# Editing a minibinder against Corynebacterium transcription antitermination protein NusB

Target sequence: MPDHKRHGARYRARRRAVDILFEAETRDIDPVAIVEDRVELARNPNNAVAPVAQYTRDIISGAAERLDDLDDQIERFLDRDWELYRLPAVDRQILRVATWEILFNDEVDAAIAIANALEMATEYSGNQAPPYIHAMLDGIVQANSPDAPGDAVEESDQS

Starting binder: NNEIIELLKKLIKEIKEEIKELIELIKKTPTKKEKRKLEDIIIYLENLKHYLRILKEYLKEKGRAEKKKKKKKKKKKR

Structure prediction before any mutation:
Amino acid sequence: MPDHKRHGARYRARRRAVDILFEAETRDIDPVAIVEDRVELARNPNNAVAPVAQYTRDIISGAAERLDDLDDQIERFLDRDWELYRLPAVDRQILRVATWEILFNDEVDAAIAIANALEMATEYSGNQAPPYIHAMLDGIVQANSPDAPGDAVEESDQS
Amino acid sequence: NNEIIELLKKLIKEIKEEIKELIELIKKTPTKKEKRKLEDIIIYLENLKHYLRILKEYLKEKGRAEKKKKKKKKKKKR
């Protein structure tokens, strides 16, 4: 049981990205600017700032570049009584990170993106968030899969 | 900053308990309008809880960096 709670570097990088996106939204600041400041501060070990993993930087740059696309996909699968900005803010950032991985990171299987999102939701939000986050991410995967009418797979997957 | 970290832990715990109580209250709430109000309160508390968690982790990291700096100064003095 305790060994299953240890997380690898890529999970911690995802979690750090969620926290940066949360901070950026809460403070109304560009998340890319937060990353740049933390990278510079981490150069001096006397500062109280952990180094920023490259994967965290990739996620933040990618999510910031594609934010409207991510939010559009997430909004497609919200219950009619909900709005994107009504969700708990941390759940919104988990959805953004996972959706970016599903749609725009060819090196991550959708199943892996979903598994990490659910683990973060459990860690951060407890029992209520994982079921709806799972359902929404499944919807995003299905709507953008090769089984959907339309596009070839070569644009999103290189097995 | 140990005292502040312990206060944050206590506040986070209290918020978690309040959220649990509100979730149970929603189960007993008959109208959609009242449910929605309780949901909005829970969402506010979830956001506050996560903000406090981030602040707590920042203070822990700062404390470790300061202890490292003090140990280096002690080694040079001795």
């Amino acid at each position: 049981m305790p060994d299953h709670k240890r997380h690898g570097a890529r999970y911690r990088a995802r979690r750090r990205a969620v926290d940066i996106l949360f901070e950026a939204e809460t403070r109304d600041i560009d998340p890319v600017a937060i990353v740049e400041d933390r990278v510079e501060l981490a150069r001096n070990p006397n500062n109280a700032v952990a180094p920023v993993a490259q994967y965290t930087r990739d996620i933040i740059s990618g999510a910031a570049e594609r934010l409207d696309d991510l939010d559009d996909q997430i909004e497609r699968f919200l219950d009619r009584d909900w709005e994107l900005y009504r969700l708990p803010a941390v759940d919104r950032q988990i959805l953004r990170v996972a959706t970016w991985e599903i749609l725009f990171n060819d090196e991550v299987d959708a199943a892996i993106a979903i598994a990490n999102a659910l683990e973060m939701a459990t860690e951060y939000s407890g029992n209520q968030a994982p079921p709806y986050i799972h359902a929404m991410l499944d919807g995003i995967v299905q709507a953008n899969s090769p089984d959907a009418p339309g596009d070839a797979v070569e644009e999103s997957d290189q097995s | 900053n140990n005292e502040i970290i312990e206060l944050l832990k206590k506040l986070i715990k209290e918020i978690k308990e309040e959220i649990k109580e509100l979730i149970e209250l929603i189960k007993k709430t008959p109208t959609k309008k009242e449910k929605r109000k309780l949901e909005d309160i829970i969402i506010y508390l979830e956001n506050l809880k996560h903000y406090l968690r981030i602040l707590k982790e920042y203070l822990k990291e700062k404390g470790r960096a300061e202890k490292k700096k003090k140990k280096k100064k002690k080694k040079k003095k001795r």

All structures and binding outcomes here are computed predictions, not measurements.

## Ile43Gln and His50Asn

Are Ile43Gln and His50Asn affinity-enhancing, affinity-reducing or affinity-neutral?

Prediction: Strongly affinity-reducing. In the parent, here the starting binder, both positions lie on the second helix. Ile43 rests against target Trp82, Arg86 and Pro88, while His50 hydrogen-bonds to target Asp19 and contacts Phe22, Val90 and Tyr124. The candidate has no reliable docking position, perhaps because polar amides cover these largely nonpolar patches poorly.

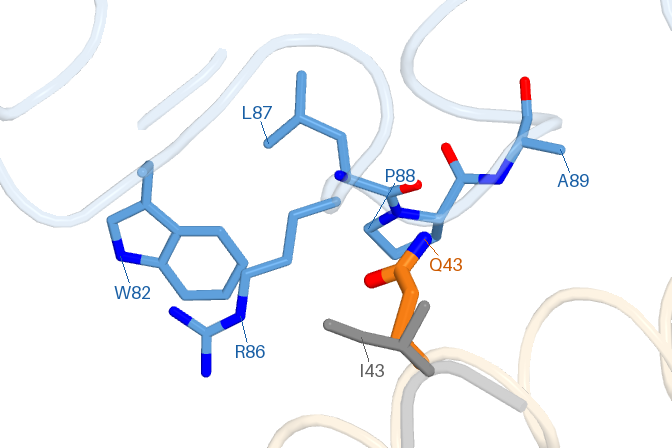
Ile43Gln, overlaid on the parent's pose near target Trp82, Arg86 and Pro88, with the old side chain gray, the new one orange and target residues blue. The close-ups each come from a single predicted structure, whose polar contacts are dashed; some don't hold up in repeat predictions, and the text doesn't count them.

## Arg53Gln and Ile54Pro

Would Arg53Gln and Ile54Pro help or hurt the interaction?

Prediction: Hurt, badly. Arg53 lies against target Tyr124, and Ile54 against target Asp19 and Phe22. Neither replacement keeps a lasting contact. Binder His50 also loses its hydrogen bond, and binder Tyr51 leaves target Phe22. Proline lacks the backbone NH a helix needs, so local distortion could explain the spreading damage.

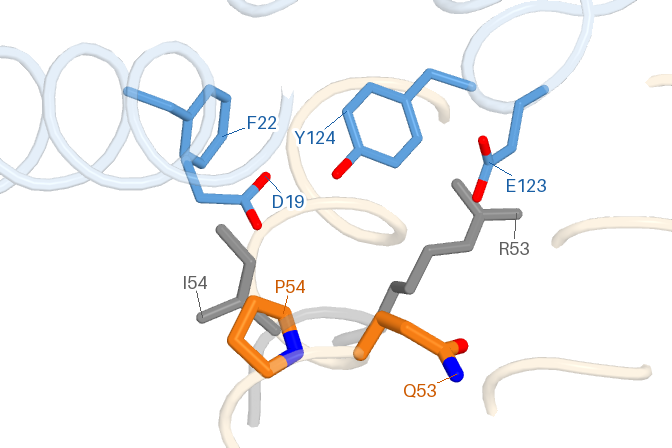
Arg53Gln and Ile54Pro with target Asp19, Phe22, Glu123 and Tyr124.

## Glu39Asn, Ile43Glu, Asn47Asp and Tyr51Leu

How do these four edits affect the thermodynamic favourability of binding?

Prediction: It falls sharply. The parent's Glu39 forms a salt bridge with target Arg86, Asn47 hydrogen-bonds to the backbone of target Ala89, and Tyr51 contacts target Phe22. The candidate finds no dependable pose. Placing carboxylates at 43 and 47, near target Pro88 and Ala89, may be costly, but no edit can be singled out.

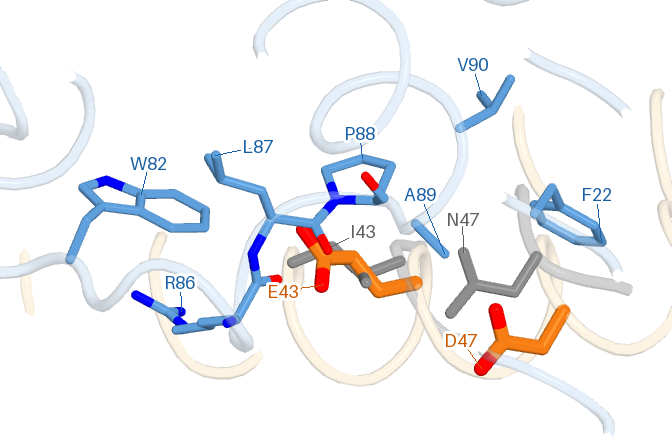
Ile43Glu and Asn47Asp, overlaid on the parent's pose near target Trp82, Arg86, Pro88 and Ala89.

## Ile43Ser, Tyr51Phe, Ile54Arg and Glu61Asp

Is this set affinity-enhancing, affinity-reducing or affinity-neutral?

Prediction: Affinity-reducing. Ser43 gives up target Trp82 but hydrogen-bonds to the backbone of Arg86 and Leu87. Arg54 trades target Phe22 for a salt bridge with Asp19. Phe51 only grazes target Phe22, and Asp61 loosens from target Ala48. The new polar bonds apparently fail to repay the lost packing.

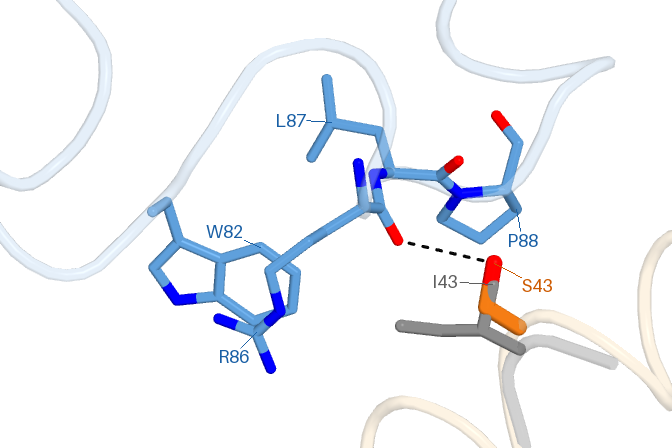
Ile43Ser with target Trp82, Arg86, Leu87 and Pro88.

## Lys20Gln, Lys49Arg, Tyr58Lys and Ala65Val

Would these edits help or hurt the interaction?

Prediction: Help. Where Lys49 only brushes target Tyr124, Arg49 hydrogen-bonds to its backbone. Tyr58 skims target Ala48, whereas Lys58 forms a salt bridge with target Glu23, despite nearby Arg27 and Arg38. The bulkier Val65 keeps target Ala48 and adds Asn46. Position 20, on the first helix, stays unengaged. Any of the new contacts could contribute, and this candidate becomes the parent.

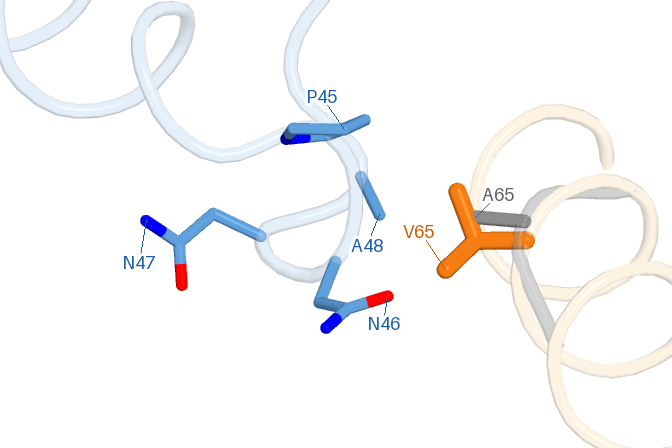
Ala65Val with target Pro45, Asn46, Asn47 and Ala48.

## Glu46Ile and Lys68Arg

What do Glu46Ile and Lys68Arg do to the favourability of binding?

Prediction: It drops steeply. Glu46 sits at the fringe of target Pro88 and Ser125, but the candidate docks differently, with Ile46 against target Asp19. Position 68 holds no lasting contact either way. The contacts do not explain why the pose shifts.

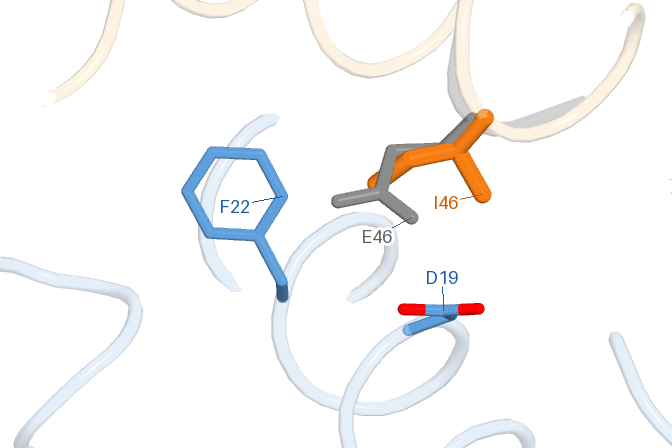
Glu46Ile near target Asp19 and Phe22, with the parent overlaid on the new pose.

## Glu6Lys, Ile43Thr, Glu46Ile and Glu61Ala

How would you categorise these edits' effect on affinity?

Prediction: Affinity-enhancing. This time Ile46 settles against target Pro88 and Ser125, so its effect evidently depends on the accompanying edits. Thr43 keeps only Pro88 of its target partners, Ala61 just skims target Ala48, and position 6 stays off the interface. Binder Arg49 loses its hydrogen bond, while binder Lys58 escapes target Arg27's like charge. Closer packing at 46 may contribute. All four edits carry forward.

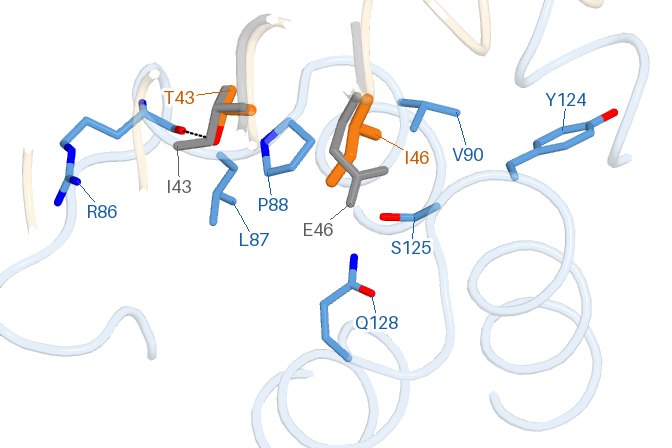
Ile43Thr and Glu46Ile with target Arg86, Pro88, Tyr124 and Ser125.

## Arg36Met and Glu39Lys

Would Arg36Met and Glu39Lys help or hurt?

Prediction: Neither, really. Met36 still touches target Arg86 without Arg36's like charge, but loses a hydrogen bond to the backbone of target Asp81. Lys39 stays against target Trp82 and forfeits the salt bridge to Arg86. The effects may cancel, and the parent stays.

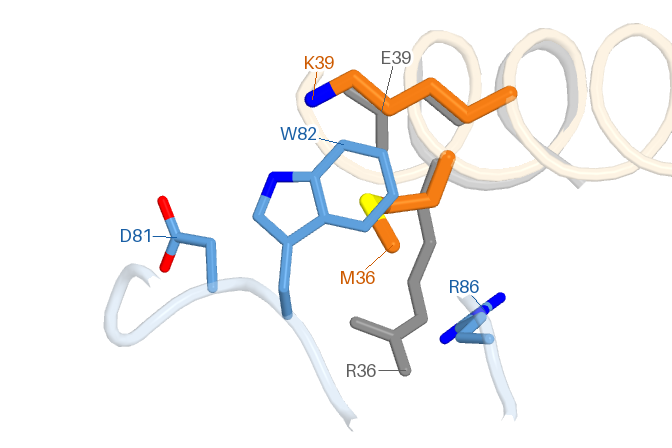
Arg36Met and Glu39Lys with target Asp81, Trp82 and Arg86.

## Arg36Gln, Glu39Trp, Thr43Tyr and Tyr51Phe

How does the favourability of binding respond to these edits?

Prediction: It goes down. Tyr43 spreads across target Trp82, Arg86, Leu87 and Pro88, and Phe51 keeps target Phe22. However, Trp39 leaves target Trp82 and Arg86 for Gln128, and Gln36 loses the bond to target Asp81. Added aromatic bulk does not appear to replace those polar links.

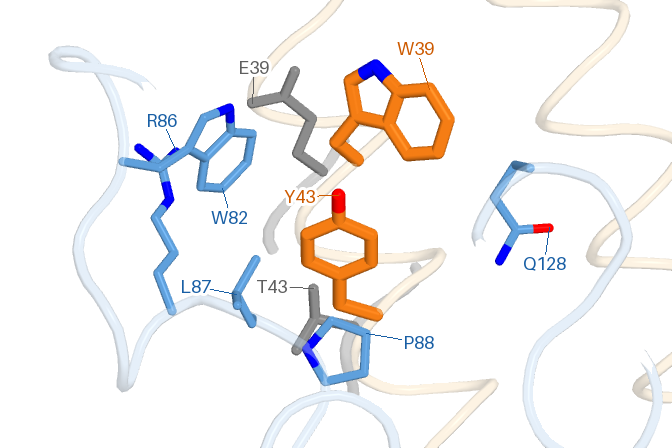
Thr43Tyr and Glu39Trp with target Trp82, Arg86, Pro88 and Gln128.

## Glu39Asp and Glu57Leu

Are Glu39Asp and Glu57Leu affinity-enhancing, affinity-reducing or affinity-neutral?

Prediction: Strongly affinity-reducing. The candidate has no trustworthy pose. Aspartate may be too short for Glu39's salt bridge to target Arg86, but the Lys39 candidate tolerates losing it, and Glu57 has no stable target partner. The contacts leave so large a loss unexplained.

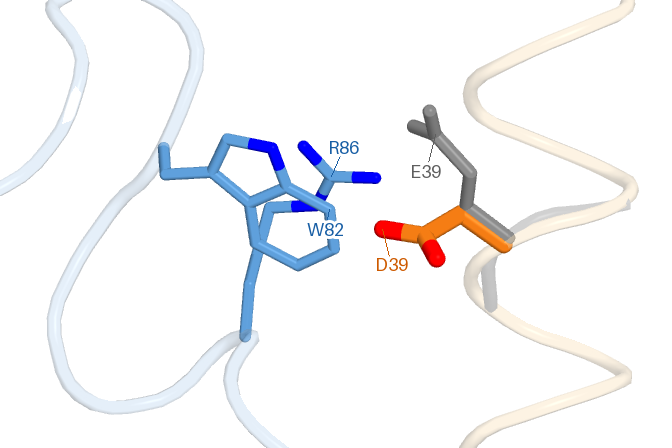
Glu39Asp, overlaid on the parent's pose near target Trp82 and Arg86.

## Ile23Glu and Ile46Thr

Would Ile23Glu and Ile46Thr help or hurt?

Prediction: Help. On the first helix, Ile23 contacts only target Gln128. Glu23 lies along target Gly126, Asn127 and Gln128 and hydrogen-bonds to the backbone of the last two, as suits a carboxylate facing exposed NH groups. Thr46 retains target Pro88 and Ser125. Binder Lys16 gains a bond to target Thr122's backbone, while binder Arg36 loses its bond to target Asp81. Better anchoring of the first helix plausibly explains the gain, and this candidate becomes the parent.

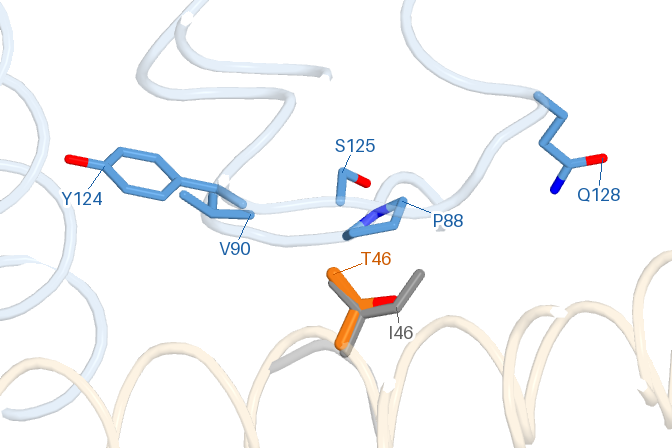
Ile46Thr with target Pro88, Tyr124, Ser125 and Gln128.

## Arg36Lys and Thr43Ser

How do Arg36Lys and Thr43Ser affect the favourability of binding?

Prediction: It is essentially unaffected. Lys36 still lies against target Arg86, with the close like-charge contact gone. In this parent, Thr43 hydrogen-bonds to target Arg86's backbone and touches Pro88. Ser43 does both, suggesting that the methyl group is dispensable. The parent stays.

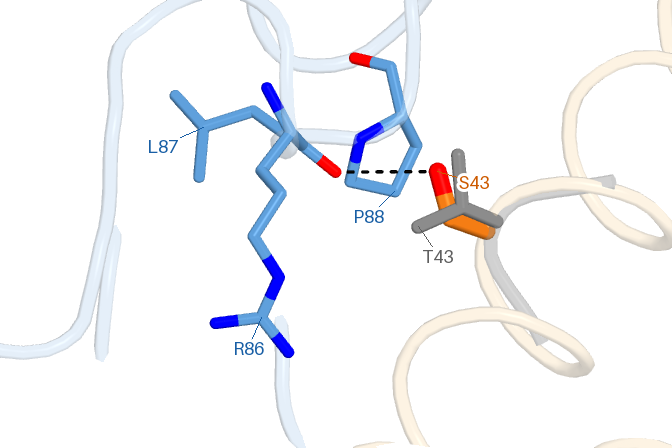
Thr43Ser with target Arg86, Leu87 and Pro88.

## Arg36Tyr and Asp40Glu

Which affinity category fits Arg36Tyr with Asp40Glu?

Prediction: Affinity-neutral. Tyr36 contacts target Arg86 without charge repulsion, but Glu40 loses Asp40's salt bridge to that arginine. Binder Glu57 pairs with target Arg15 while approaching the like-charged Asp19. These changes may offset one another, and neither edit is kept.

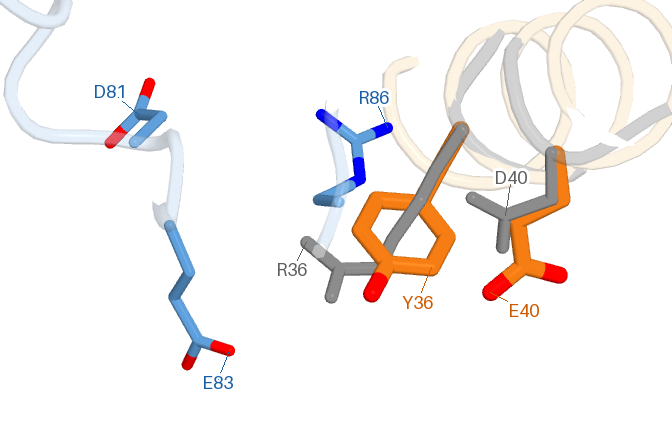
Arg36Tyr and Asp40Glu with target Asp81, Glu83 and Arg86.

## Arg53Met and Lys69Gln

Would Arg53Met and Lys69Gln help or hurt?

Prediction: Neither, really. Met53 keeps target Tyr124, shedding both Arg53's salt bridge to target Glu123 and its repulsion from target Arg15. Gln69 hydrogen-bonds to target Asn46, which Lys69 merely touches. The charge at 53 seems to bring little net benefit. The parent stays.

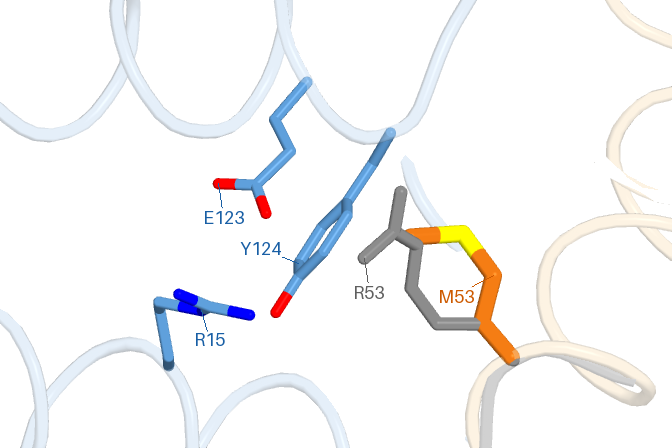
Arg53Met with target Arg15, Glu123 and Tyr124.

## Thr43Ile and His50Phe

What happens to the favourability of binding with Thr43Ile and His50Phe?

Prediction: It hardly changes. Ile43 exchanges the backbone hydrogen bond for contact with target Trp82 and Arg86. Phe50 cannot hydrogen-bond to target Asp19, but keeps Phe22, Val90 and Tyr124 and adds Val18. Binder Lys16 loses its bond to target Thr122. Given the earlier Asn50 candidate, a ring at 50 may matter more than its hydrogen bond. The parent stays.

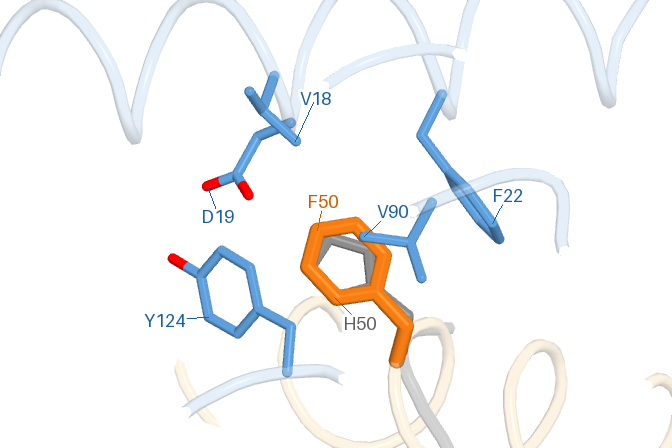
His50Phe with target Val18, Asp19, Phe22, Val90 and Tyr124.

## Lys16Asn, Gln20Thr, Glu39Asp and Ala61Arg

Is this set affinity-enhancing, affinity-reducing or affinity-neutral?

Prediction: Affinity-reducing. The shorter Asn16 loses Lys16's bonds to the backbone of target Thr122 and Ser125, Thr20 loses Gln20's contact with target Asn127, and binder Glu23 loosens. Asp39 keeps target Trp82 but misses the Arg86 salt bridge. Arg61 extends beyond target Ala48 to Val49 and Ala50, apparently too little to compensate.

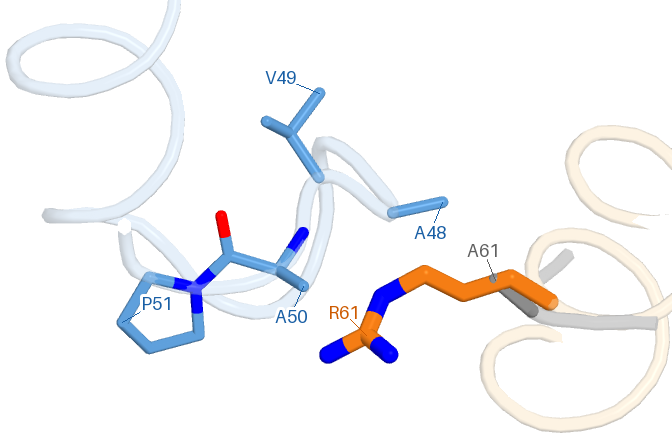
Ala61Arg with target Ala48, Val49, Ala50 and Pro51.

## Arg49Lys, Ile54Ala, Lys58Arg and Ala61Gln

Would these edits help or hurt?

Prediction: Hurt, considerably. Lys49 loses Arg49's bonds to the backbone of target Glu123 and Tyr124. Ala54 loses Ile54's contacts with target Asp19, Phe22 and Glu23, and binder Tyr51 also leaves Phe22. Arg58 drops the salt bridge to target Glu23 while remaining near Arg38, and Gln61 only skims target Ala48 and Ala50. Uncovering Phe22 is one likely cost among several.

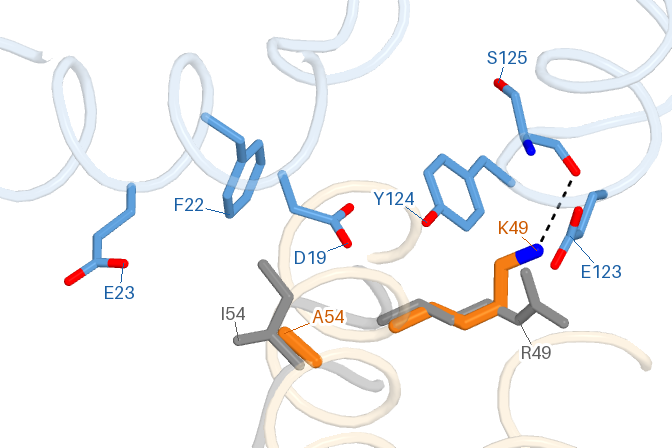
Arg49Lys and Ile54Ala with target Asp19, Phe22, Glu23, Glu123 and Tyr124.

## The final design

The best design is the Ile23Glu and Ile46Thr candidate, predicted to bind far better than the start, with a confidently modelled interface. Relative to the start, it carries Glu6Lys, Lys20Gln, Ile23Glu, Ile43Thr, Glu46Thr, Lys49Arg, Tyr58Lys, Glu61Ala and Ala65Val.

Final sequence: NNEIIKLLKKLIKEIKEEIQELEELIKKTPTKKEKRKLEDIITYLTNLRHYLRILKEKLKAKGRVEKKKKKKKKKKKR

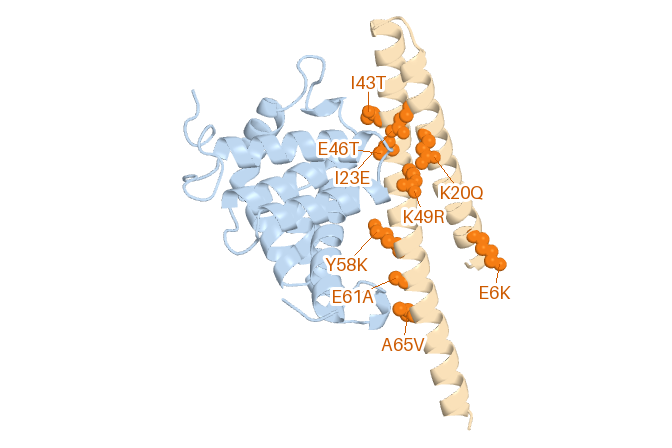
The final complex, with the target pale blue, the binder pale orange and side chains that differ from the start as orange spheres.

## What does this target want from a binder?

The predictions favor a second helix that covers target Phe22, Val90 and Tyr124, with histidine or phenylalanine at binder position 50, Tyr51 and Ile54. Near target Pro88, they accept threonine, serine or isoleucine at 43, alongside Thr46 and Asn47, which bonds to the backbone of target Ala89.

Around this core, they favor polar side chains that reach the target's backbone from Thr122 to Gln128: binder Lys16, Glu23 and Arg49. Binder Glu39 and Asp40 pair with target Arg86, binder Lys58 pairs with target Glu23, and binder Val65 covers target Asn46 and Ala48. Binder position 36 tolerates varied side chains.

The predictions disfavor candidates that replace Ile54 with proline, arginine or alanine, shorten Glu39, put glutamine, glutamate or tyrosine at 43, or put asparagine at 50. Every candidate combines edits, so these preferences remain inferences.